The binder covers a mostly helical surface of a DinB family protein from Acidimicrobiia, where leucines and aromatic rings lie among histidines and acidic side chains.

Target sequence: MELDPSTIDLYVRHAFAGMNRVLDRLDDDTVNRTPDGWGTNSVAGLIVHCCELAPSWFEMPGLGRDSVRDREAEFAATGTVTELRTRIDAAVARTSALIGEFAVGPTTPEHDFRAFMPGEDRSDGALVLHVLEELFQHLGHMEVTADALGR

Starting minibinder, 68 residues: MIEIFKGMSFSKQIYVLYLIAEKVKDKEEKKKLLKELIKAMPEEVEDEEKKEIIYKMAAELFKKYGDI

All structures and binding outcomes here come from computation, not measurement.

Two binder helices meet this surface. Helix 2 lies along the target from Phe136 to Asp147, while helix 4 covers target Leu129 to Phe136 and reaches Leu3 and Tyr11. Each candidate edits the running best, initially the starting binder, and its edits carry forward only if it improves on that design.

## Candidate 1

Q: Are Tyr15→Asn and Leu61→Arg likely to hurt the interaction?

A: Yes, predicted binding is far weaker. Tyr15 on helix 2 rests against target Gly140, His141 and Val144 and hydrogen-bonds to the histidine, while Leu61 on helix 4 touches target Glu133. The variant has no reliable pose. Asparagine may be too short to replace the ring, but either edit could be responsible.

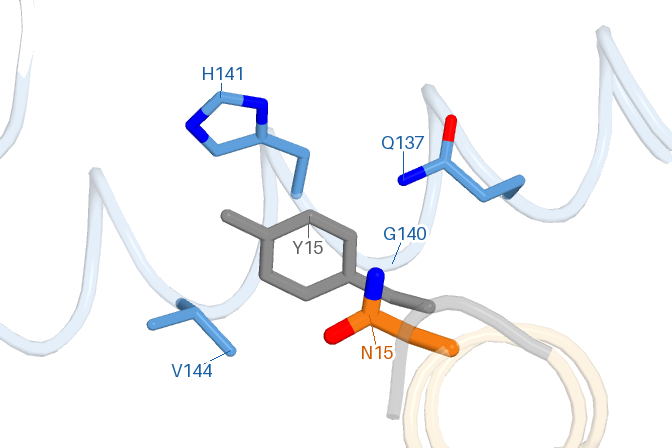
Tyr15→Asn, with the old side chain gray, the new one orange, and target Gln137, Gly140, His141 and Val144 blue. Dashes in these pictures mark polar contacts in a single prediction; a bond that most other predictions lack is treated as absent in the text.

## Candidate 2

Q: Do Ser11→Thr and Met57→Asp leave affinity intact?

A: No, predicted affinity drops sharply. Ser11 on helix 2 sits against target Phe136 and Leu139 and hydrogen-bonds to Glu143. Met57 on helix 4 covers target Leu132 and Phe136. The variant cannot be placed confidently. Burying aspartate against oily side chains is probably costly, and threonine's extra methyl may add crowding.

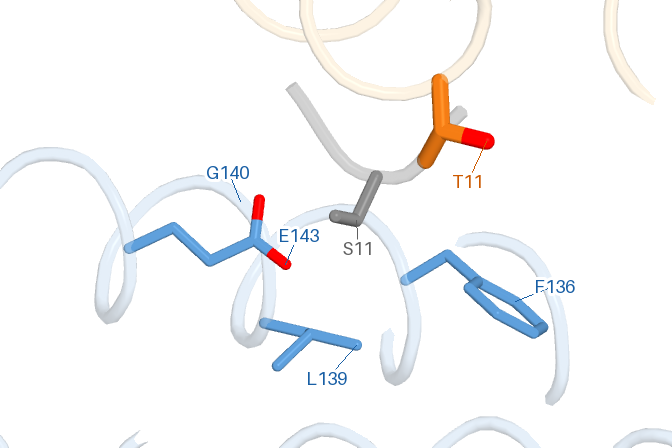
Ser11→Thr, overlaid on the earlier pose beside target Phe136, Leu139 and Glu143.

## Candidate 3

Q: What consequence does Ser9→Thr have for binding?

A: Essentially none is predicted. In the loop before helix 2, both side chains offer a hydroxyl to target Glu143. Threonine keeps that hydrogen bond and adds packing against the glutamate, without evident benefit, so Ser9 stays.

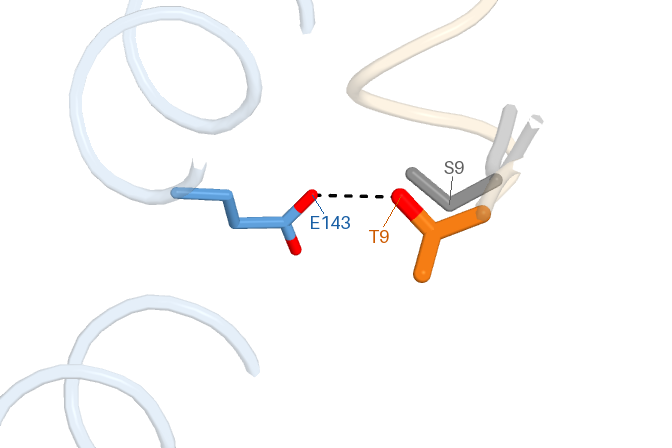
Ser9→Thr beside target Glu143.

## Candidate 4

Q: How do Ser11→Gln and Met57→Tyr alter the interaction?

A: The modelled interaction is greatly diminished, and no dependable pose emerges. Both original residues touch target Phe136, and both replacements are bulkier. Crowding there is plausible, as is loss of the serine's hydrogen bond to target Glu143, but the edits cannot be judged separately.

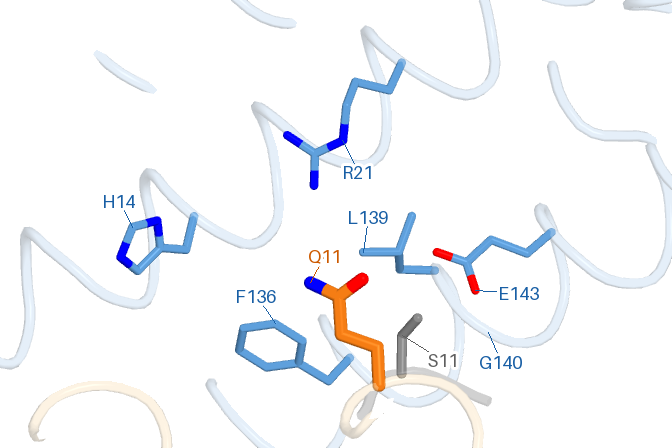
Ser11→Gln, overlaid on the earlier pose near target Phe136, Leu139 and Glu143.

## Candidate 5

Q: Is Phe10→Tyr likely to hurt the interaction?

A: No, predicted binding stays about the same. Either ring on helix 2 lies against target Phe136, suggesting that the added hydroxyl matters little. Binder Met57 gains a contact with target Glu133, but the edit is not kept.

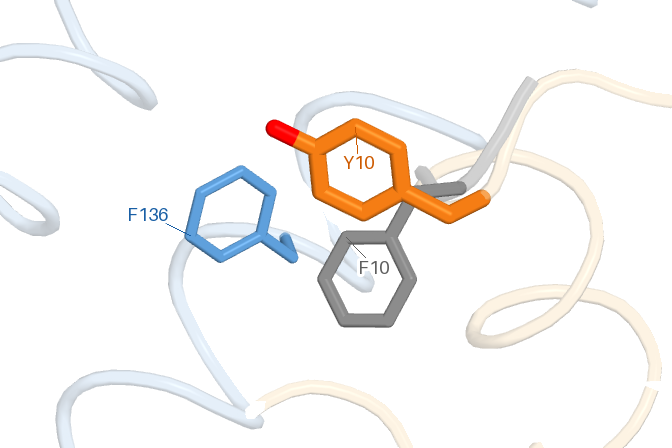
Phe10→Tyr beside target Phe136.

## Candidate 6

Q: Do Ile14→Tyr and Ile53→Leu leave affinity intact?

A: Yes, computed affinity is roughly unchanged. On helix 2, position 14 keeps target Gln137 and trades Phe136 for Glu133. On helix 4, position 53 keeps target Tyr11 and trades Leu3 for Leu132. Binder Leu61 loses its packing, and Lys63 and Lys64 lose salt bridges to target Asp121 and Glu134, respectively. Gains and losses may cancel, and neither edit is kept.

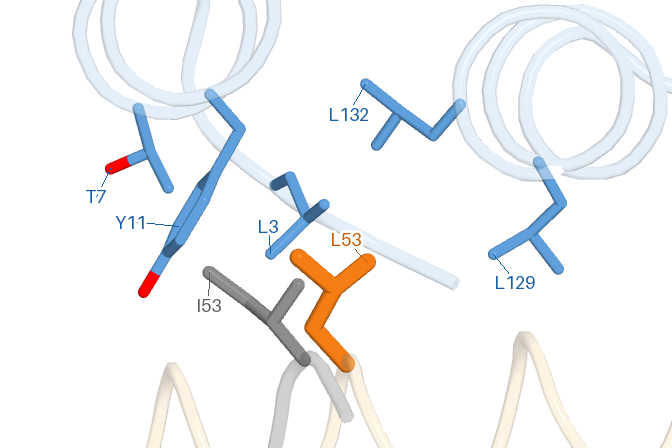
Ile53→Leu among target Leu3, Tyr11 and Leu132.

## Candidate 7

Q: What does Asp47→Ser do to binding?

A: Predicted binding is about the same. Neither residue makes lasting contact with the target from this loop, so the charge is probably dispensable. Asp47 stays.

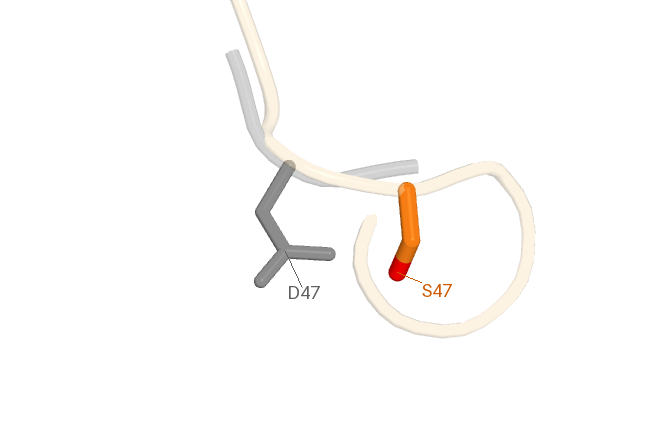
Asp47→Ser, with no target residue close enough to draw.

## Candidate 8

Q: How do Ile14→Phe and Glu60→Lys alter the interaction?

A: The predicted interaction is diminished. Ile14 fits against target Phe136 and Gln137, and Glu60 on helix 4 touches target Leu129. The variant's placement is uncertain. Candidate 6 tolerates a ring at position 14, which casts suspicion on the charge reversal without isolating it.

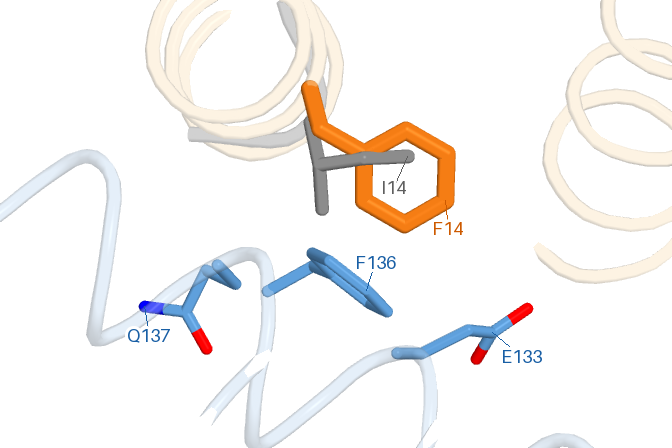
Ile14→Phe near target Glu133, Phe136 and Gln137.

## Candidate 9

Q: Is Tyr15→Gln likely to hurt the interaction?

A: Yes, predicted binding falls steeply, leaving no trustworthy pose. This time the tyrosine changes alone. Glutamine can form hydrogen bonds, but it probably cannot replace a broad ring lying over target Gly140, whose lack of a side chain leaves room beside His141 and Val144.

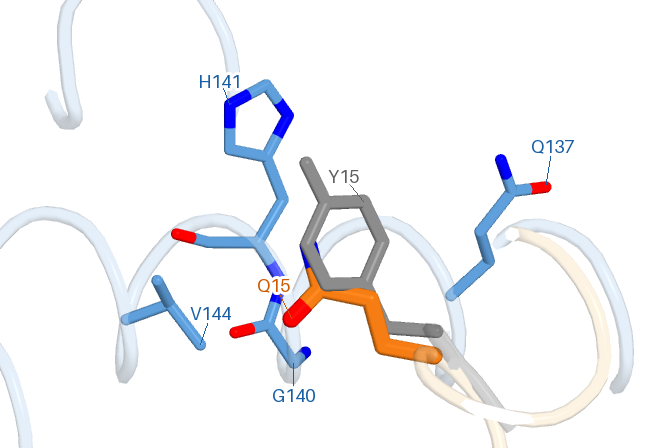
Tyr15→Gln beside target Gly140, His141 and Val144.

## Candidate 10

Q: Do Ser11→Met and Glu60→Arg preserve affinity?

A: No, expected affinity is far lower, and the binder has no settled position. Methionine lacks the hydroxyl that Ser11 offers target Glu143 and needs more room. Arginine reverses the charge beside target Leu129. Either or both could do the damage.

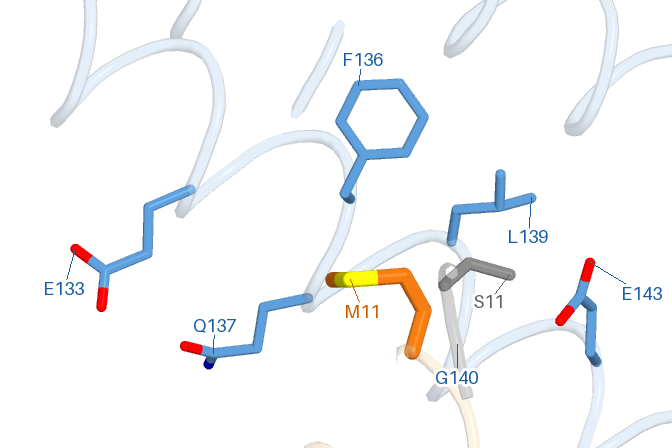
Ser11→Met near target Phe136, Leu139 and Glu143.

## Candidate 11

Q: What consequence do Lys50→Arg and Ile53→Phe have for binding?

A: Predicted binding becomes stronger, and both helix 4 edits enter the running best. Position 50 only grazes target Tyr11 before and after. Ile53 touches target Leu3 and Tyr11, whereas Phe53 reaches Tyr11, Leu132 and Phe136. Binder Met57 also gains target Glu133. The ring plausibly fills this hydrophobic patch better, although its contribution is not isolated.

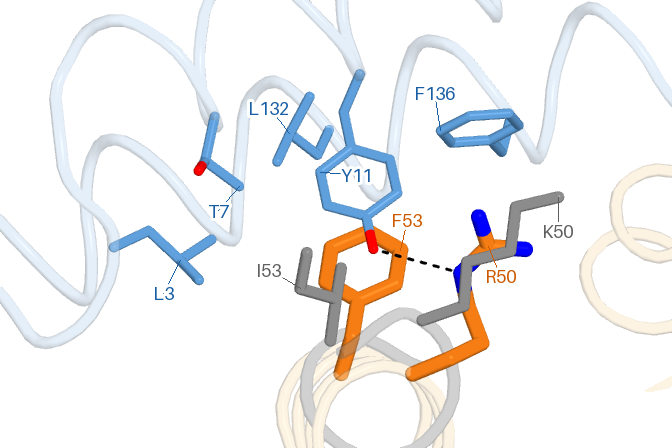
Lys50→Arg and Ile53→Phe with target Leu3, Tyr11, Leu132 and Phe136.

## Candidate 12

Q: How do Ser11→Met and Lys12→Asn alter the interaction?

A: The computed interaction is much weaker, with no convincing pose. Lys12 on helix 2 lies along target Glu143 and Val144 and forms a salt bridge with Asp147. Asparagine is shorter and uncharged, and methionine removes Ser11's hydroxyl, so the pair probably undoes neighbouring polar anchors.

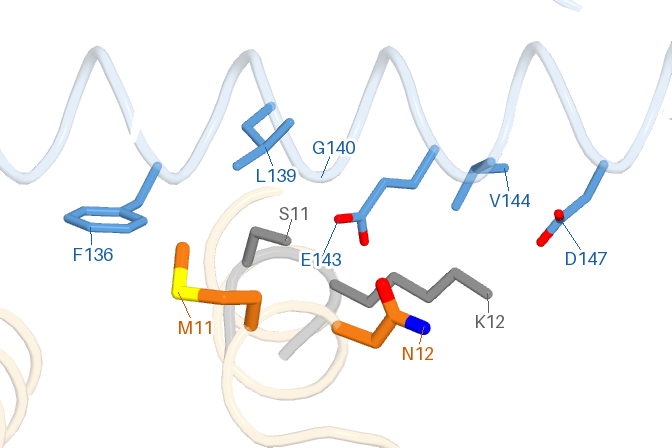
Ser11→Met and Lys12→Asn, overlaid on the earlier pose near target Phe136, Glu143 and Asp147.

## Candidate 13

Q: Are Glu60→Phe and Lys64→Arg likely to hurt the interaction?

A: No, they are predicted to help greatly, and both join the running best. Glu60 lies against target Leu129, His130 and Glu133. Phe60 keeps the first two contacts and removes a negative charge beside the third. Farther along helix 4, Arg64 retains packing on target Pro118 and the salt bridge to Glu133, loses the bridge to Glu134, and gains a hydrogen bond to His130. Binder Ile14 also gains target Glu133. Better packing and less repulsion are plausible causes, though the edits share the credit.

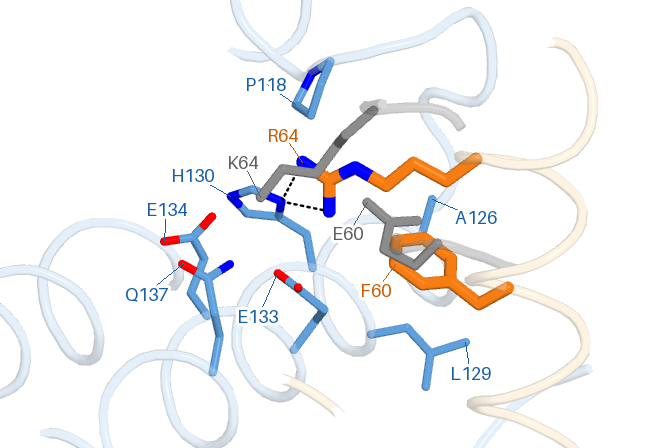
Glu60→Phe and Lys64→Arg with target Pro118, Leu129, His130, Glu133 and Glu134.

## Candidate 14

Q: Does Phe60→Met leave affinity intact?

A: No, predicted affinity drops sharply. Methionine still touches target Leu129 and His130 and adds Glu133, but binder Ile14, Lys56 and Lys63 lose their respective contacts with target Glu133, Leu3 and Asp121. Since methionine is also uncharged and hydrophobic, the ring's flat, rigid shape seems to matter.

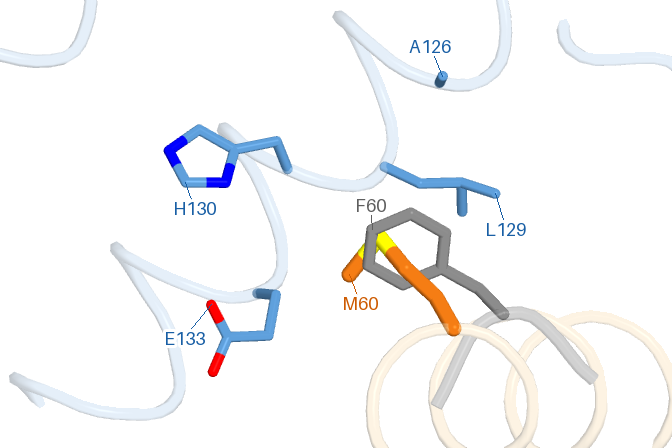
Phe60→Met beside target Ala126, Leu129, His130 and Glu133.

## Candidate 15

Q: What do Arg50→Ala and Lys56→Arg do to binding?

A: Modelled binding becomes weaker. Arg50 brushes target Tyr11 and His14, and alanine brushes only Tyr11. On helix 4, Lys56 touches target Met1 and Leu3, while arginine touches Glu2 and Leu3 and hydrogen-bonds to the Glu2 backbone. These contacts do not clearly explain the decline.

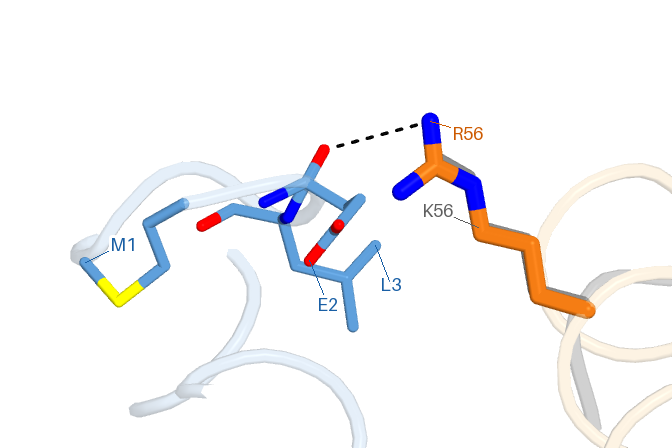
Lys56→Arg beside target Met1, Glu2 and Leu3.

## Candidate 16

Q: How do Phe53→Gln and Lys56→His alter the interaction?

A: The predicted interaction is greatly diminished. In the running best, Phe53 covers target Leu3, Tyr11 and Leu132, of which glutamine keeps only Tyr11. His56 gives up target Met1 and Leu3 and scarcely reaches Leu129, and binder Ile14 loses target Glu133. Together the edits appear to strip hydrophobic packing from helix 4.

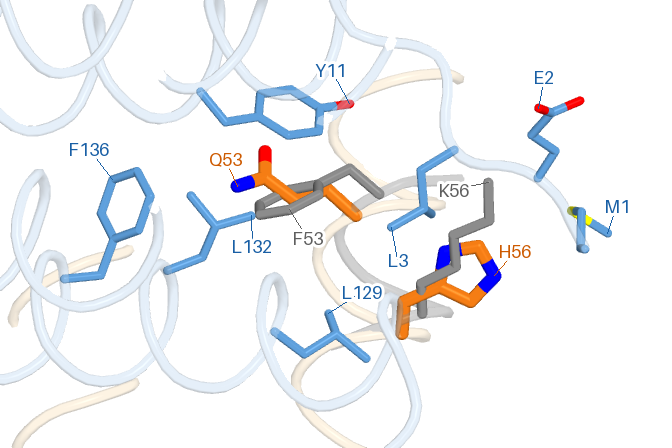
Phe53→Gln and Lys56→His with target Met1, Leu3, Tyr11, Leu129 and Leu132.

## Candidate 17

Q: Are Phe60→Met and Lys63→Asn likely to hurt the interaction?

A: Yes, computed binding is far weaker. Met60 keeps target Leu129 and His130, but Asn63 on helix 4 loses the salt bridge to target Asp121. Binder Ile14 and Lys56 again let go of target Glu133 and Leu3. Methionine alone causes a large decline, so the bridge's own value remains unclear.

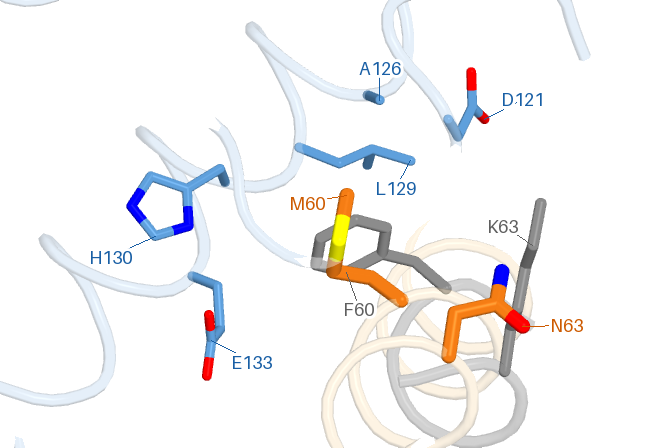
Phe60→Met and Lys63→Asn with target Asp121, Leu129 and His130.

## Candidate 18

Q: Does Tyr15→Glu preserve affinity?

A: No, predicted affinity falls a long way, and no credible pose remains. Tyr15 here spans target Gln137, Gly140, His141 and Val144. Neutral glutamine also fares badly, so losing the ring is the likely common cause, perhaps compounded by adding negative charge near an acidic surface.

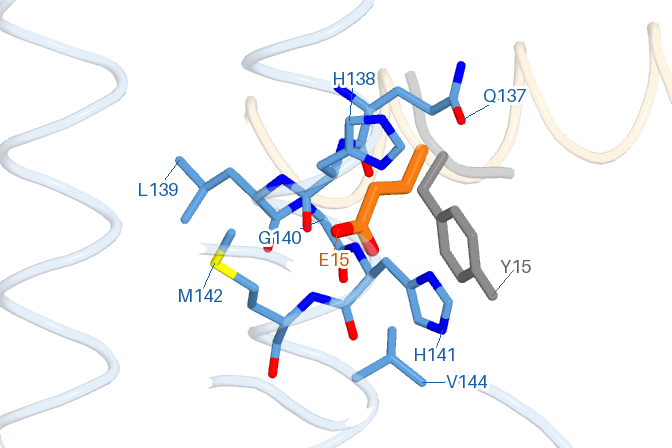
Tyr15→Glu, overlaid on the earlier pose beside target Gln137, Gly140, His141 and Val144.

## Candidate 19

Q: What consequence does Val16→Thr have for binding?

A: Predicted binding becomes stronger, and the edit is kept. Threonine swaps a methyl for a hydroxyl next to Tyr15 on helix 2. Neither residue touches the target consistently, so the contacts leave this gain unexplained.

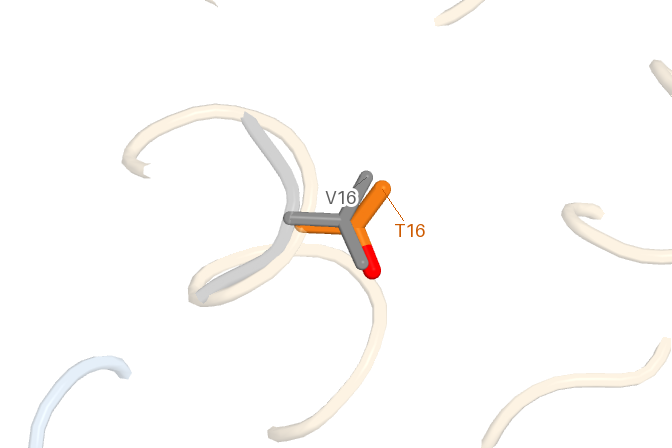
Val16→Thr, with no target residue near enough to show.

## What the predictions favor

The overall best is candidate 19, carrying Val16→Thr, Lys50→Arg, Ile53→Phe, Glu60→Phe and Lys64→Arg. Its interface is confidently modelled, and its predicted binding is far better than that of the starting binder.

Final sequence: MIEIFKGMSFSKQIYTLYLIAEKVKDKEEKKKLLKELIKAMPEEVEDEERKEFIYKMAAFLFKRYGDI

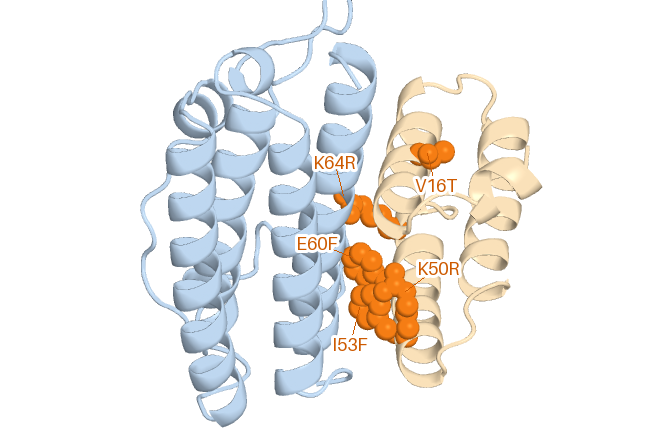
The final complex, with the target pale blue, the binder pale orange, and side chains that differ from the start as orange spheres.

Around binder helix 2, the predictions favor tyrosine at position 15 over target Gly140, small hydroxyl side chains at 9 and 11 for target Glu143, and lysine at 12 for target Asp147. The evidence for positions 11 and 12 comes only from paired edits. Position 10 accepts phenylalanine or tyrosine against target Phe136, and threonine is preferred to valine at 16.

On helix 4, they favor phenylalanine at 53 against target Leu3, Tyr11 and Leu132, methionine nearby at 57, and phenylalanine at 60 against target Leu129 and His130, with a positive side chain at 64 for target Glu133. Of these, only position 60 is tested alone.

The predictions argue against replacing Tyr15 with smaller polar residues or Phe60 with flexible methionine. With less certainty, they also discourage enlarging Ser11, removing the charge of Lys12, or putting polar side chains at binder positions 53 and 57.